# Fitting a nanobody to acids, aromatics and open backbone

A site that mixes charged, greasy and backbone groups poses an awkward chemical problem: a binder must cover the nonpolar surface without stranding polar atoms away from water. Our target, a DUF1462 domain-containing protein from Brochothrix, offers just such a mix, with an acidic stretch running into aromatic side chains and neighbouring loops.

Target sequence: MKKNVDFFVYGATILCPSCVNMPSSKDTEEWLRAAIGRKFPDQLFSVTYIDIYSPPEDDIHLNMAHQIIEEDLFYPVVVVDNEILTEGQPRLKKVYRYMEDNGYTPVSRKKENVI

Starting nanobody: EVQLQASGGGFVQPGGSLRLSCAASGATFSTGSMGWFRQAPGKEREFVSAISLRRADRHYYADSVKGRFTISRDNSKNTVYLQMNSLRAEDTATYYCAWMPGGGVGGEVEYWGQGTQVTVSS

The predicted pose of the binder on its target:
Amino acid sequence: MKKNVDFFVYGATILCPSCVNMPSSKDTEEWLRAAIGRKFPDQLFSVTYIDIYSPPEDDIHLNMAHQIIEEDLFYPVVVVDNEILTEGQPRLKKVYRYMEDNGYTPVSRKKENVI
Amino acid sequence: EVQLQASGGGFVQPGGSLRLSCAASGATFSTGSMGWFRQAPGKEREFVSAISLRRADRHYYADSVKGRFTISRDNSKNTVYLQMNSLRAEDTATYYCAWMPGGGVGGEVEYWGQGTQVTVSS
């Protein structure tokens, strides 16, 4: 049985005038959503961005944002089922493994798509 | 105004070692993180490693440098070090010291230092 998987990408929304061609935590959320959608087509899931300095007021997101700040975790932090899946640069193999363990069917790996 | 001074670059043969230093001045850094990014000719700047300024046990490495590079800090000197061992031609780049207000490895950098050149060639 498959349940809908909901990922949360925690990070900071910081304007960086000297940052050149490097993704933000928000850009990571968008990139991750697109990558999962390509690997697991026509299968519902979500990816939501959480700003750790302005988190939603629900206790789960508040507690995670506070943990990231208090423990100086490296973001983006990918969270699923209220547990940290990855810290820092996202690791697609871990994300895809989590989706497969939850009943999602990946596309064939005969060829990679290059964007 | 905050200044980050990177040093320690140079020429080295493959398999060799270098130690980079980044000294901070103009403010006392007790929060956030400091780290290293690098940029090879014709490529985009990429994250290398970072360490928390508050929690020295908190550090992070890009997969390409894990096991070869070690980041450390000396708070009494407001200085961060990058020990680079087992250097490869692919490590050739300009290395930039950075200070980030948090632990953003995606380039959420507030202050950049000047680059120091590392060249790995036989």

Residues are numbered sequentially along each chain, with no antibody numbering scheme. All structures and binding changes here come from computation, not experiment.

At the start, the nanobody's CDR2 loop faces target E70, E71 and D72, while CDR3 runs along target F74 and Y75 and reaches S25. Each round edits the working design, the best so far, and is compared with it.

## Round 1: What does G104L do in CDR3?

Prediction: It is very harmful. Binder G104 only grazes target Y75, and with leucine there the nanobody cannot be placed reliably. The loop, with its present neighbours, may need glycine's flexibility or small size.

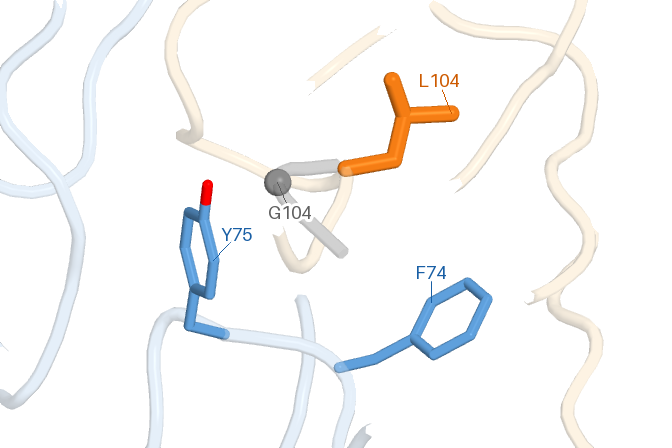
G104L near target F74 and Y75, with the old side chain gray, the new one orange and target residues blue. Each close-up shows one of several predicted models, with close polar atoms joined by dashes; some don't hold up in repeat predictions, and the text doesn't count them.

## Round 2: How does R58K affect CDR2?

Prediction: The design ranks far lower. Binder R58 forms a salt bridge with target E71 and hydrogen-bonds to its backbone, whereas the lysine variant has no dependable pose. Positive charge alone seems insufficient, perhaps because lysine lacks arginine's broad, flat tip.

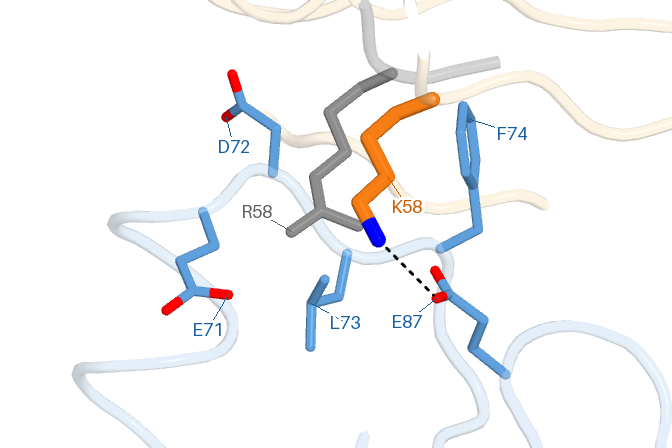
R58K beside target E71, D72, F74 and E87.

## Round 3: What comes of R55K+G103N+V105H?

Prediction: The modelled interaction gets weaker. In CDR2, K55 retains contact with target E71 and bonds to the E70 backbone. In CDR3, N103 keeps the backbone pairing with target Y75 and adds a bond to the D72 backbone.

However, H105 gives up valine's contact with target F74 and its backbone bond to Y75, lying against P76, G88 and Q89 instead. Binder R58 also loses its salt bridge to target E71. These losses may outweigh the gains, though no edit is isolated.

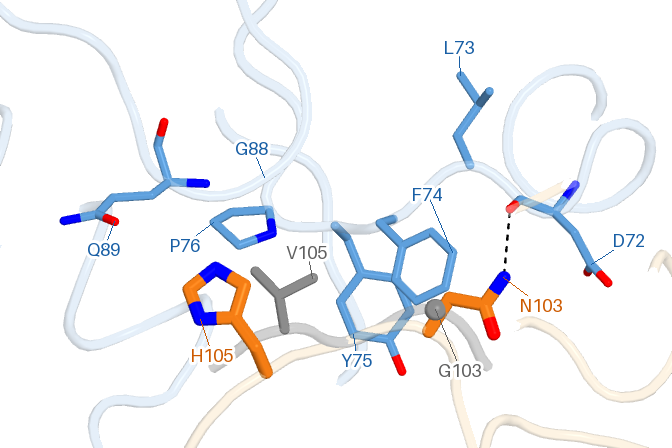
G103N and V105H among target D72, F74, Y75, P76, G88 and Q89.

## Round 4: What happens with P101R?

Prediction: The edit is helpful. Binder P101, in CDR3, has no lasting target contact, while arginine reaches target Y53. Binder R54 also gains a hydrogen bond to the target I69 backbone. Either the added reach or release from proline's rigid ring could be responsible. P101R joins the working design.

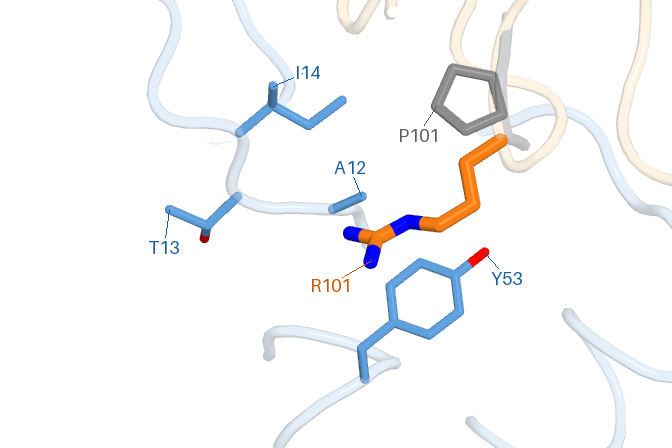
P101R with target A12, T13, I14 and Y53.

## Round 5: How does R58Y fare?

Prediction: It is harmless, ranking about the same. Binder R58 now forms its salt bridge with target E87, and tyrosine replaces this with contact against F74 and E87. The pose shifts: binder S33 gains contact with target F74 as A50 loses it, and binder G32 bonds to target D72 as S52 lets go. Aromatic packing plausibly offsets the lost charge pair. The working design keeps arginine.

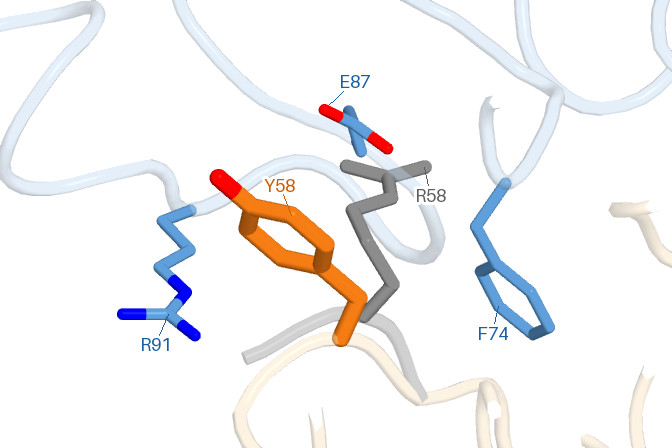
R58Y near target F74, E87 and R91, with the old binder laid onto the new pose.

## Round 6: Where does R55W+R58M+G103L lead?

Prediction: This is expected to be a much weaker binder. Previously, binder R55 touches target E71, R58 pairs with E87, and G103 bonds to the Y75 backbone. The variant has no trustworthy placement. Removing positive charges beside acids and enlarging a glycine are both possible causes.

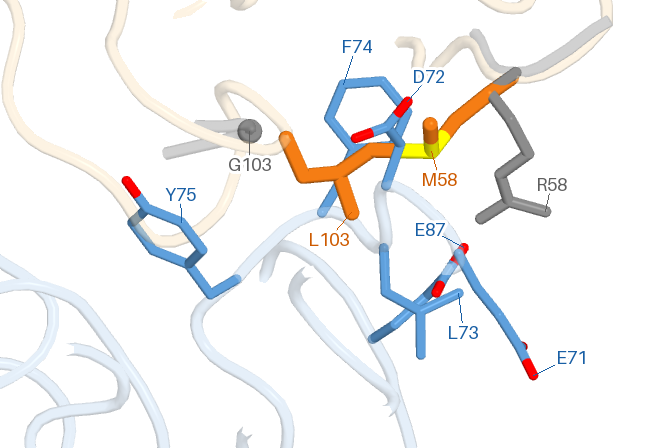
R58M and G103L near target E71, F74, Y75 and E87, with the variant laid onto the earlier pose.

## Round 7: What is the effect of G104L+V105L+G106V?

Prediction: The modelled interaction gets stronger. Binder L104 takes over much of V105's job, resting on target F74 and G88 and pairing with the Y75 backbone. L105 moves to target P23, S24 and P76, and V106 covers M22, which glycine only brushed. Binder G102 now pairs with target Y75 too, and framework Y60 gains contact with E87 and Q89. Binder F37 and R45 leave target M22, and R101 leaves Y53.

CDR3 appears to have slid along by a residue. G104L alone ranked far worse, so its effect evidently depends on its neighbours. All three edits carry forward.

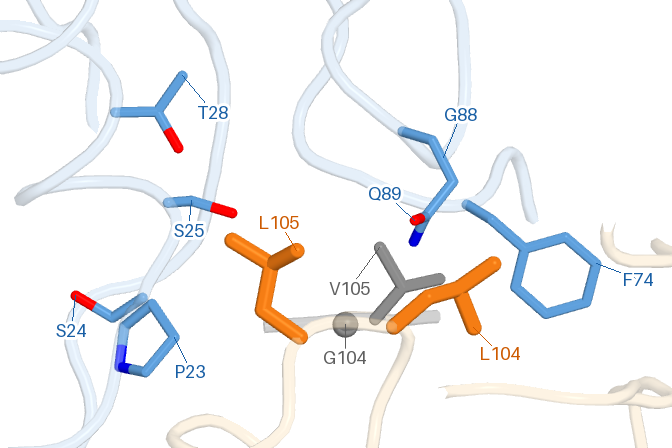
G104L and V105L among target P23, S24, F74, G88 and Q89.

## Round 8: What does E108D change?

Prediction: The design ranks higher. At this CDR3 position, aspartate keeps glutamate's hydrogen bonds to the side chain and backbone of target S25, while dropping contact with I14 and Y75. Binder G102 gains another bond to target Y75. The shorter acid may hold the same anchor with less crowding. E108D is kept.

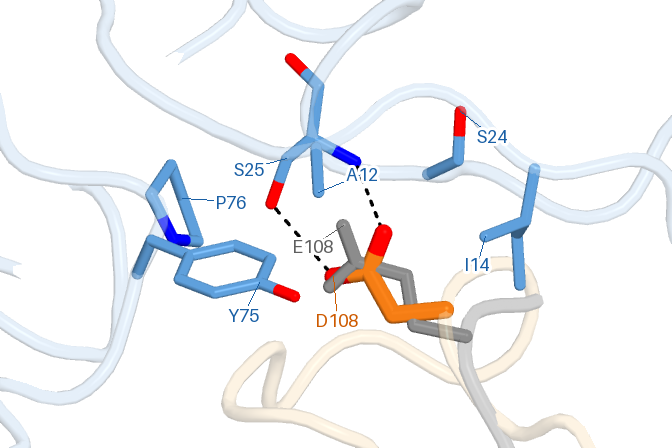
E108D beside target I14, S24, S25 and Y75.

## Round 9: How does the design respond to R55G?

Prediction: It ranks far worse, with no reliable pose. Binder R55 only skims target E70, E71 and D72, so direct contacts do not explain the drop. Glycine may loosen CDR2 or remove a longer-range attraction to these acids.

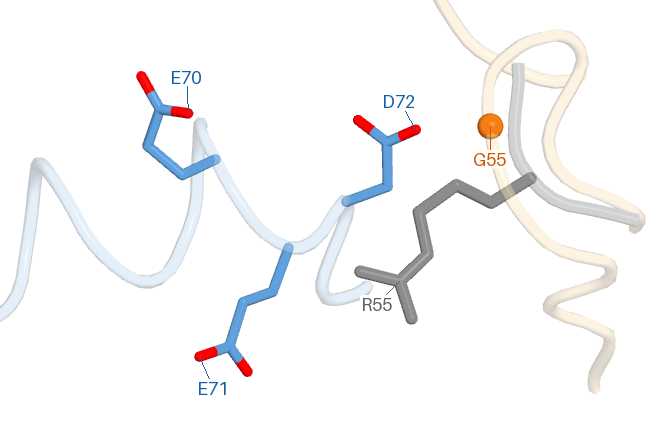
R55G near target E70, E71 and D72, with the variant laid onto the earlier pose.

## Round 10: What follows from S33L+R58F+L105Y?

Prediction: The combination is very harmful. In the working design, CDR1's S33 sits at the edge of target F74, and L105 rests on S24 and P76. Binder R58 spans the target E71 backbone, D72, F74 and E87. The variant's position is uncertain, so crowding at 33 or 105 cannot be separated from losing R58's polar bonds.

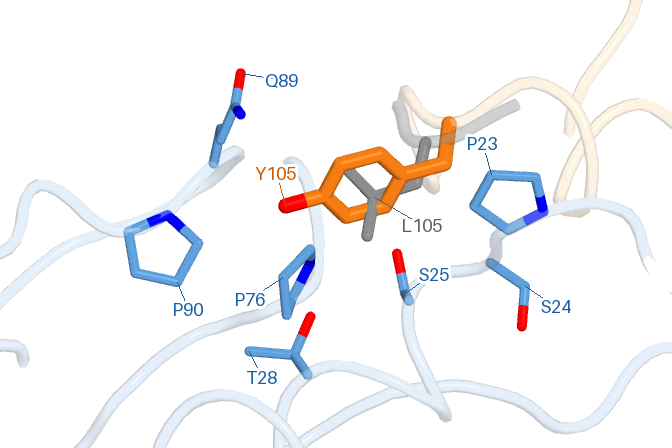
L105Y near target P23, S24, P76 and Q89.

## Round 11: What about R58S+L105F+D108N?

Prediction: The modelled interaction gets much weaker, and the nanobody adopts a different pose. Binder S58 touches target E87 and bonds to its backbone, but cannot form arginine's salt bridge. F105 leaves target S24 and P76 and merely brushes M22 and Y75, while N108 loses the S25 anchor. Any of these could drive the decline.

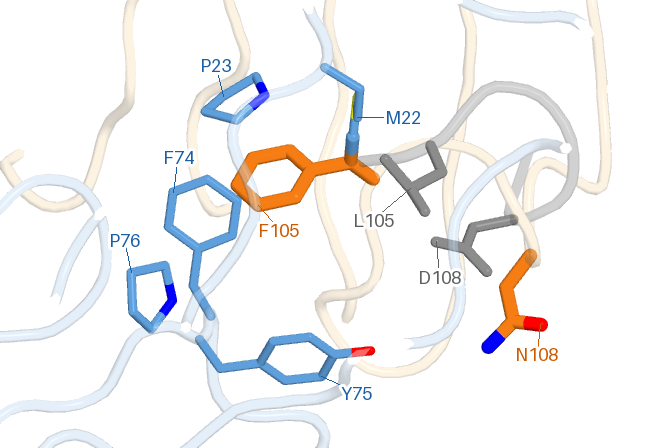
L105F and D108N with target M22, P23, F74, Y75 and P76, the old binder laid onto the new pose.

## Round 12: How does L104F compare?

Prediction: It ranks much lower. Phenylalanine keeps the backbone pairing with target Y75 and the contact with G88, but loses leucine's contact with F74 and backbone bond to Q89. Binder Y60 loses its hold on the target E87 backbone and G88, although R58 regains a salt bridge with E71. The rigid ring probably fits this space less well than branched leucine.

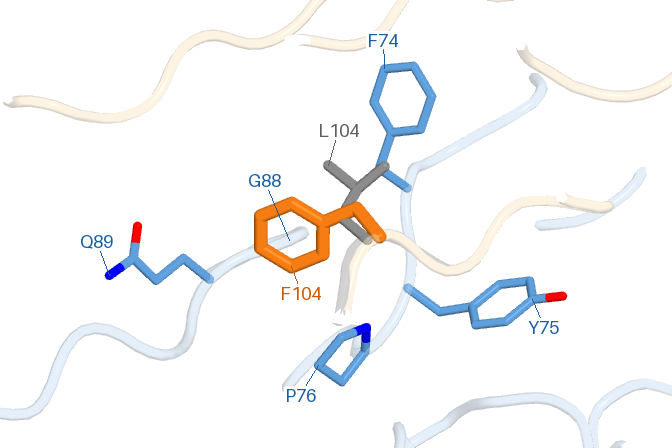
L104F among target F74, Y75, G88 and Q89.

## Round 13: What results from I51V+L104P+G107R?

Prediction: The variant is expected to bind far more weakly, and no clear pose emerges. Binder I51, in CDR2, hardly meets the target, but L104 and G107 make backbone bonds to target Y75 and P23, respectively. Proline lacks a backbone NH and arginine adds bulk, making those edits plausible but unproven causes.

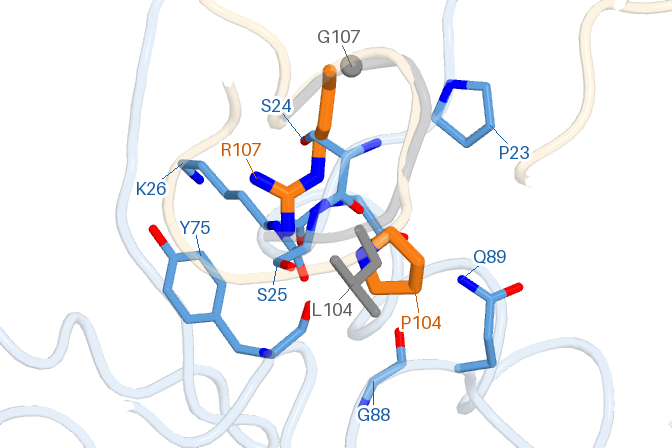
L104P and G107R near target P23, S24, Y75 and G88, with the variant laid onto the earlier pose.

## Round 14: What does R58T do?

Prediction: It is very harmful, leaving the binding position unresolved. Threonine is probably too short to bridge target E71 and E87 as arginine does, or to cover F74 as both arginine and tyrosine can.

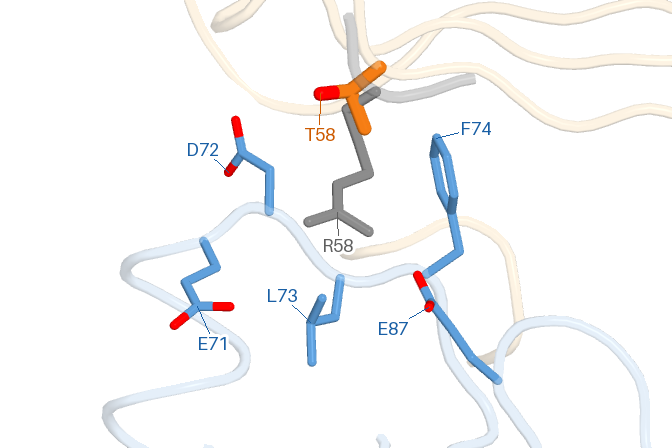
R58T near target E71, D72, F74 and E87, with the variant laid onto the earlier pose.

## Round 15: How does S52I+R54Y+D108W turn out?

Prediction: The design ranks far worse and has no credible pose. Binder S52 hydrogen-bonds to target D72, R54 pairs with that acid and bonds to the E70 backbone, and D108 holds S25. Larger, greasier replacements likely disrupt these polar anchors, though their separate costs are unknown.

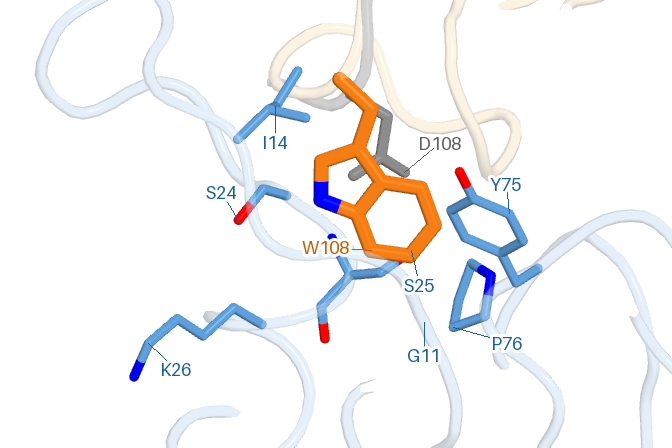
D108W near target I14, S24, S25 and Y75, with the variant laid onto the earlier pose.

## Round 16: What happens with G107V?

Prediction: The modelled interaction gets much weaker. Valine touches target C19, M22 and S24, but glycine's backbone bond to P23 disappears. Binder D108 loses target S24 and the S25 backbone, and G102 loses a bond to Y75. A side chain here seems to pry the loop away from its hydrogen-bond partners.

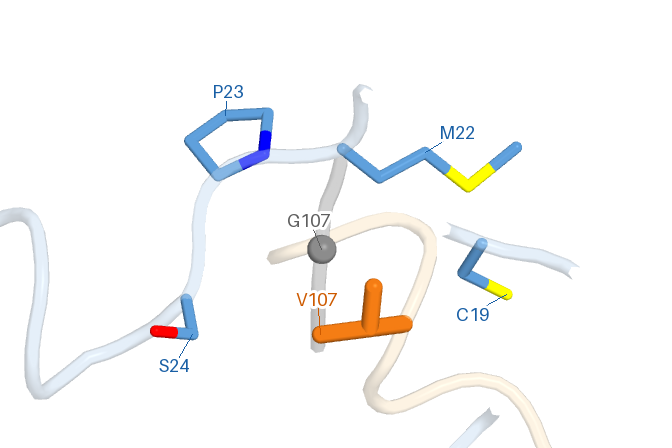
G107V beside target C19, M22, P23 and S24.

## Round 17: Where does H59P+G103W+G107K land?

Prediction: It ranks far lower. In CDR2, P59 loses histidine's faint contact with target F74. Where G103 only grazed the target, W103 spreads across a patch including I14, S25, Y75 and P76. K107 trades the target P23 backbone bond for one to M22 and a salt bridge with D27.

Meanwhile, binder G102 loses a bond to target Y75, and L105 leaves S24. The added contacts may come at the expense of loop fit, or proline may strain CDR2.

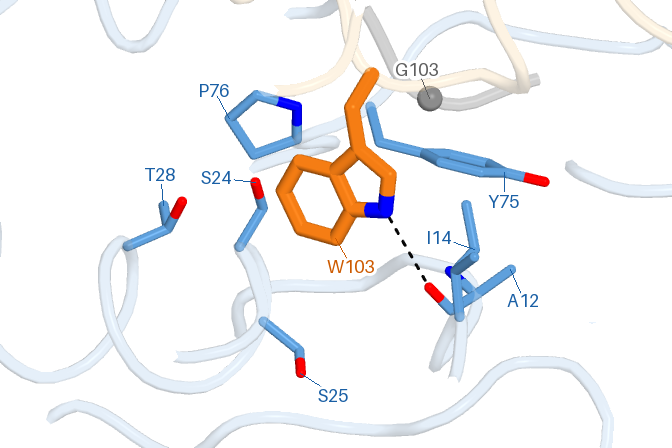
G103W among target A12, I14, S24, S25, Y75 and P76.

## Round 18: What is the outcome of I51V+R58D+D108T?

Prediction: A much weaker binder is expected, with no settled pose. I51V trims a residue at the fringe of target F74. R58D puts a negative charge near target E71, D72 and E87, and D108T removes the carboxylate at S25. Repulsion is a reasonable guess, but the edits are not separated.

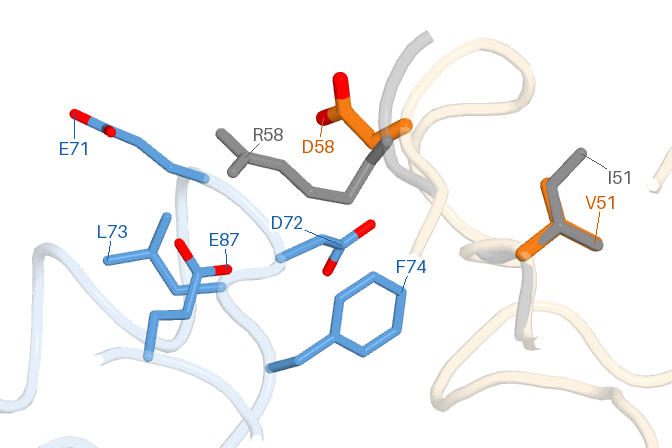
I51V and R58D near target E71, D72, F74 and E87, with the variant laid onto the earlier pose.

## The final design

The best design is the one from round 8, carrying P101R+G104L+V105L+G106V+E108D. It ranks far better than the start, and its interface is predicted with confidence.

Final nanobody: EVQLQASGGGFVQPGGSLRLSCAASGATFSTGSMGWFRQAPGKEREFVSAISLRRADRHYYADSVKGRFTISRDNSKNTVYLQMNSLRAEDTATYYCAWMRGGLLVGDVEYWGQGTQVTVSS

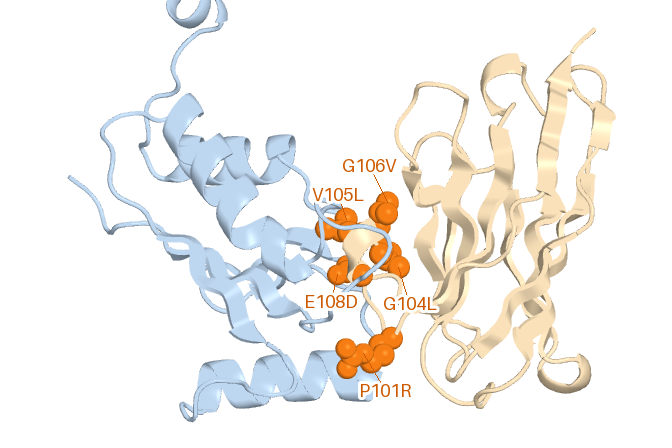
The final complex, target pale blue and binder pale orange, with side chains that differ from the start as orange spheres.

## What this target wants

At the target's acidic patch, the predictions favor binder S52 and R54 against D72, with R58 reaching the E71 backbone and E87. Tyrosine at 58 ranks similarly in an earlier design, but lysine and threonine fare badly. Arginine at 55 is preferred to glycine despite little contact.

Around target F74, they favor binder A50, Y60 and L104, with Y60 also bonding to E87 and R91, and binder D63 pairing with R91. In CDR3, they favor aliphatic side chains at 104 to 106 as a set, covering target F74, P76 and M22, while the backbones of 102 and 104 pair with Y75. Glycine at 107 meets the target P23 backbone, and a short acid at 108 holds S25. Arginine is preferred to proline at 101, although its target contact does not persist.

The predictions argue against phenylalanine at 104, leucine there without its neighbouring edits, and bulk at 107. More generally, they disfavor extra contact bought at the cost of the loop's backbone hydrogen bonds.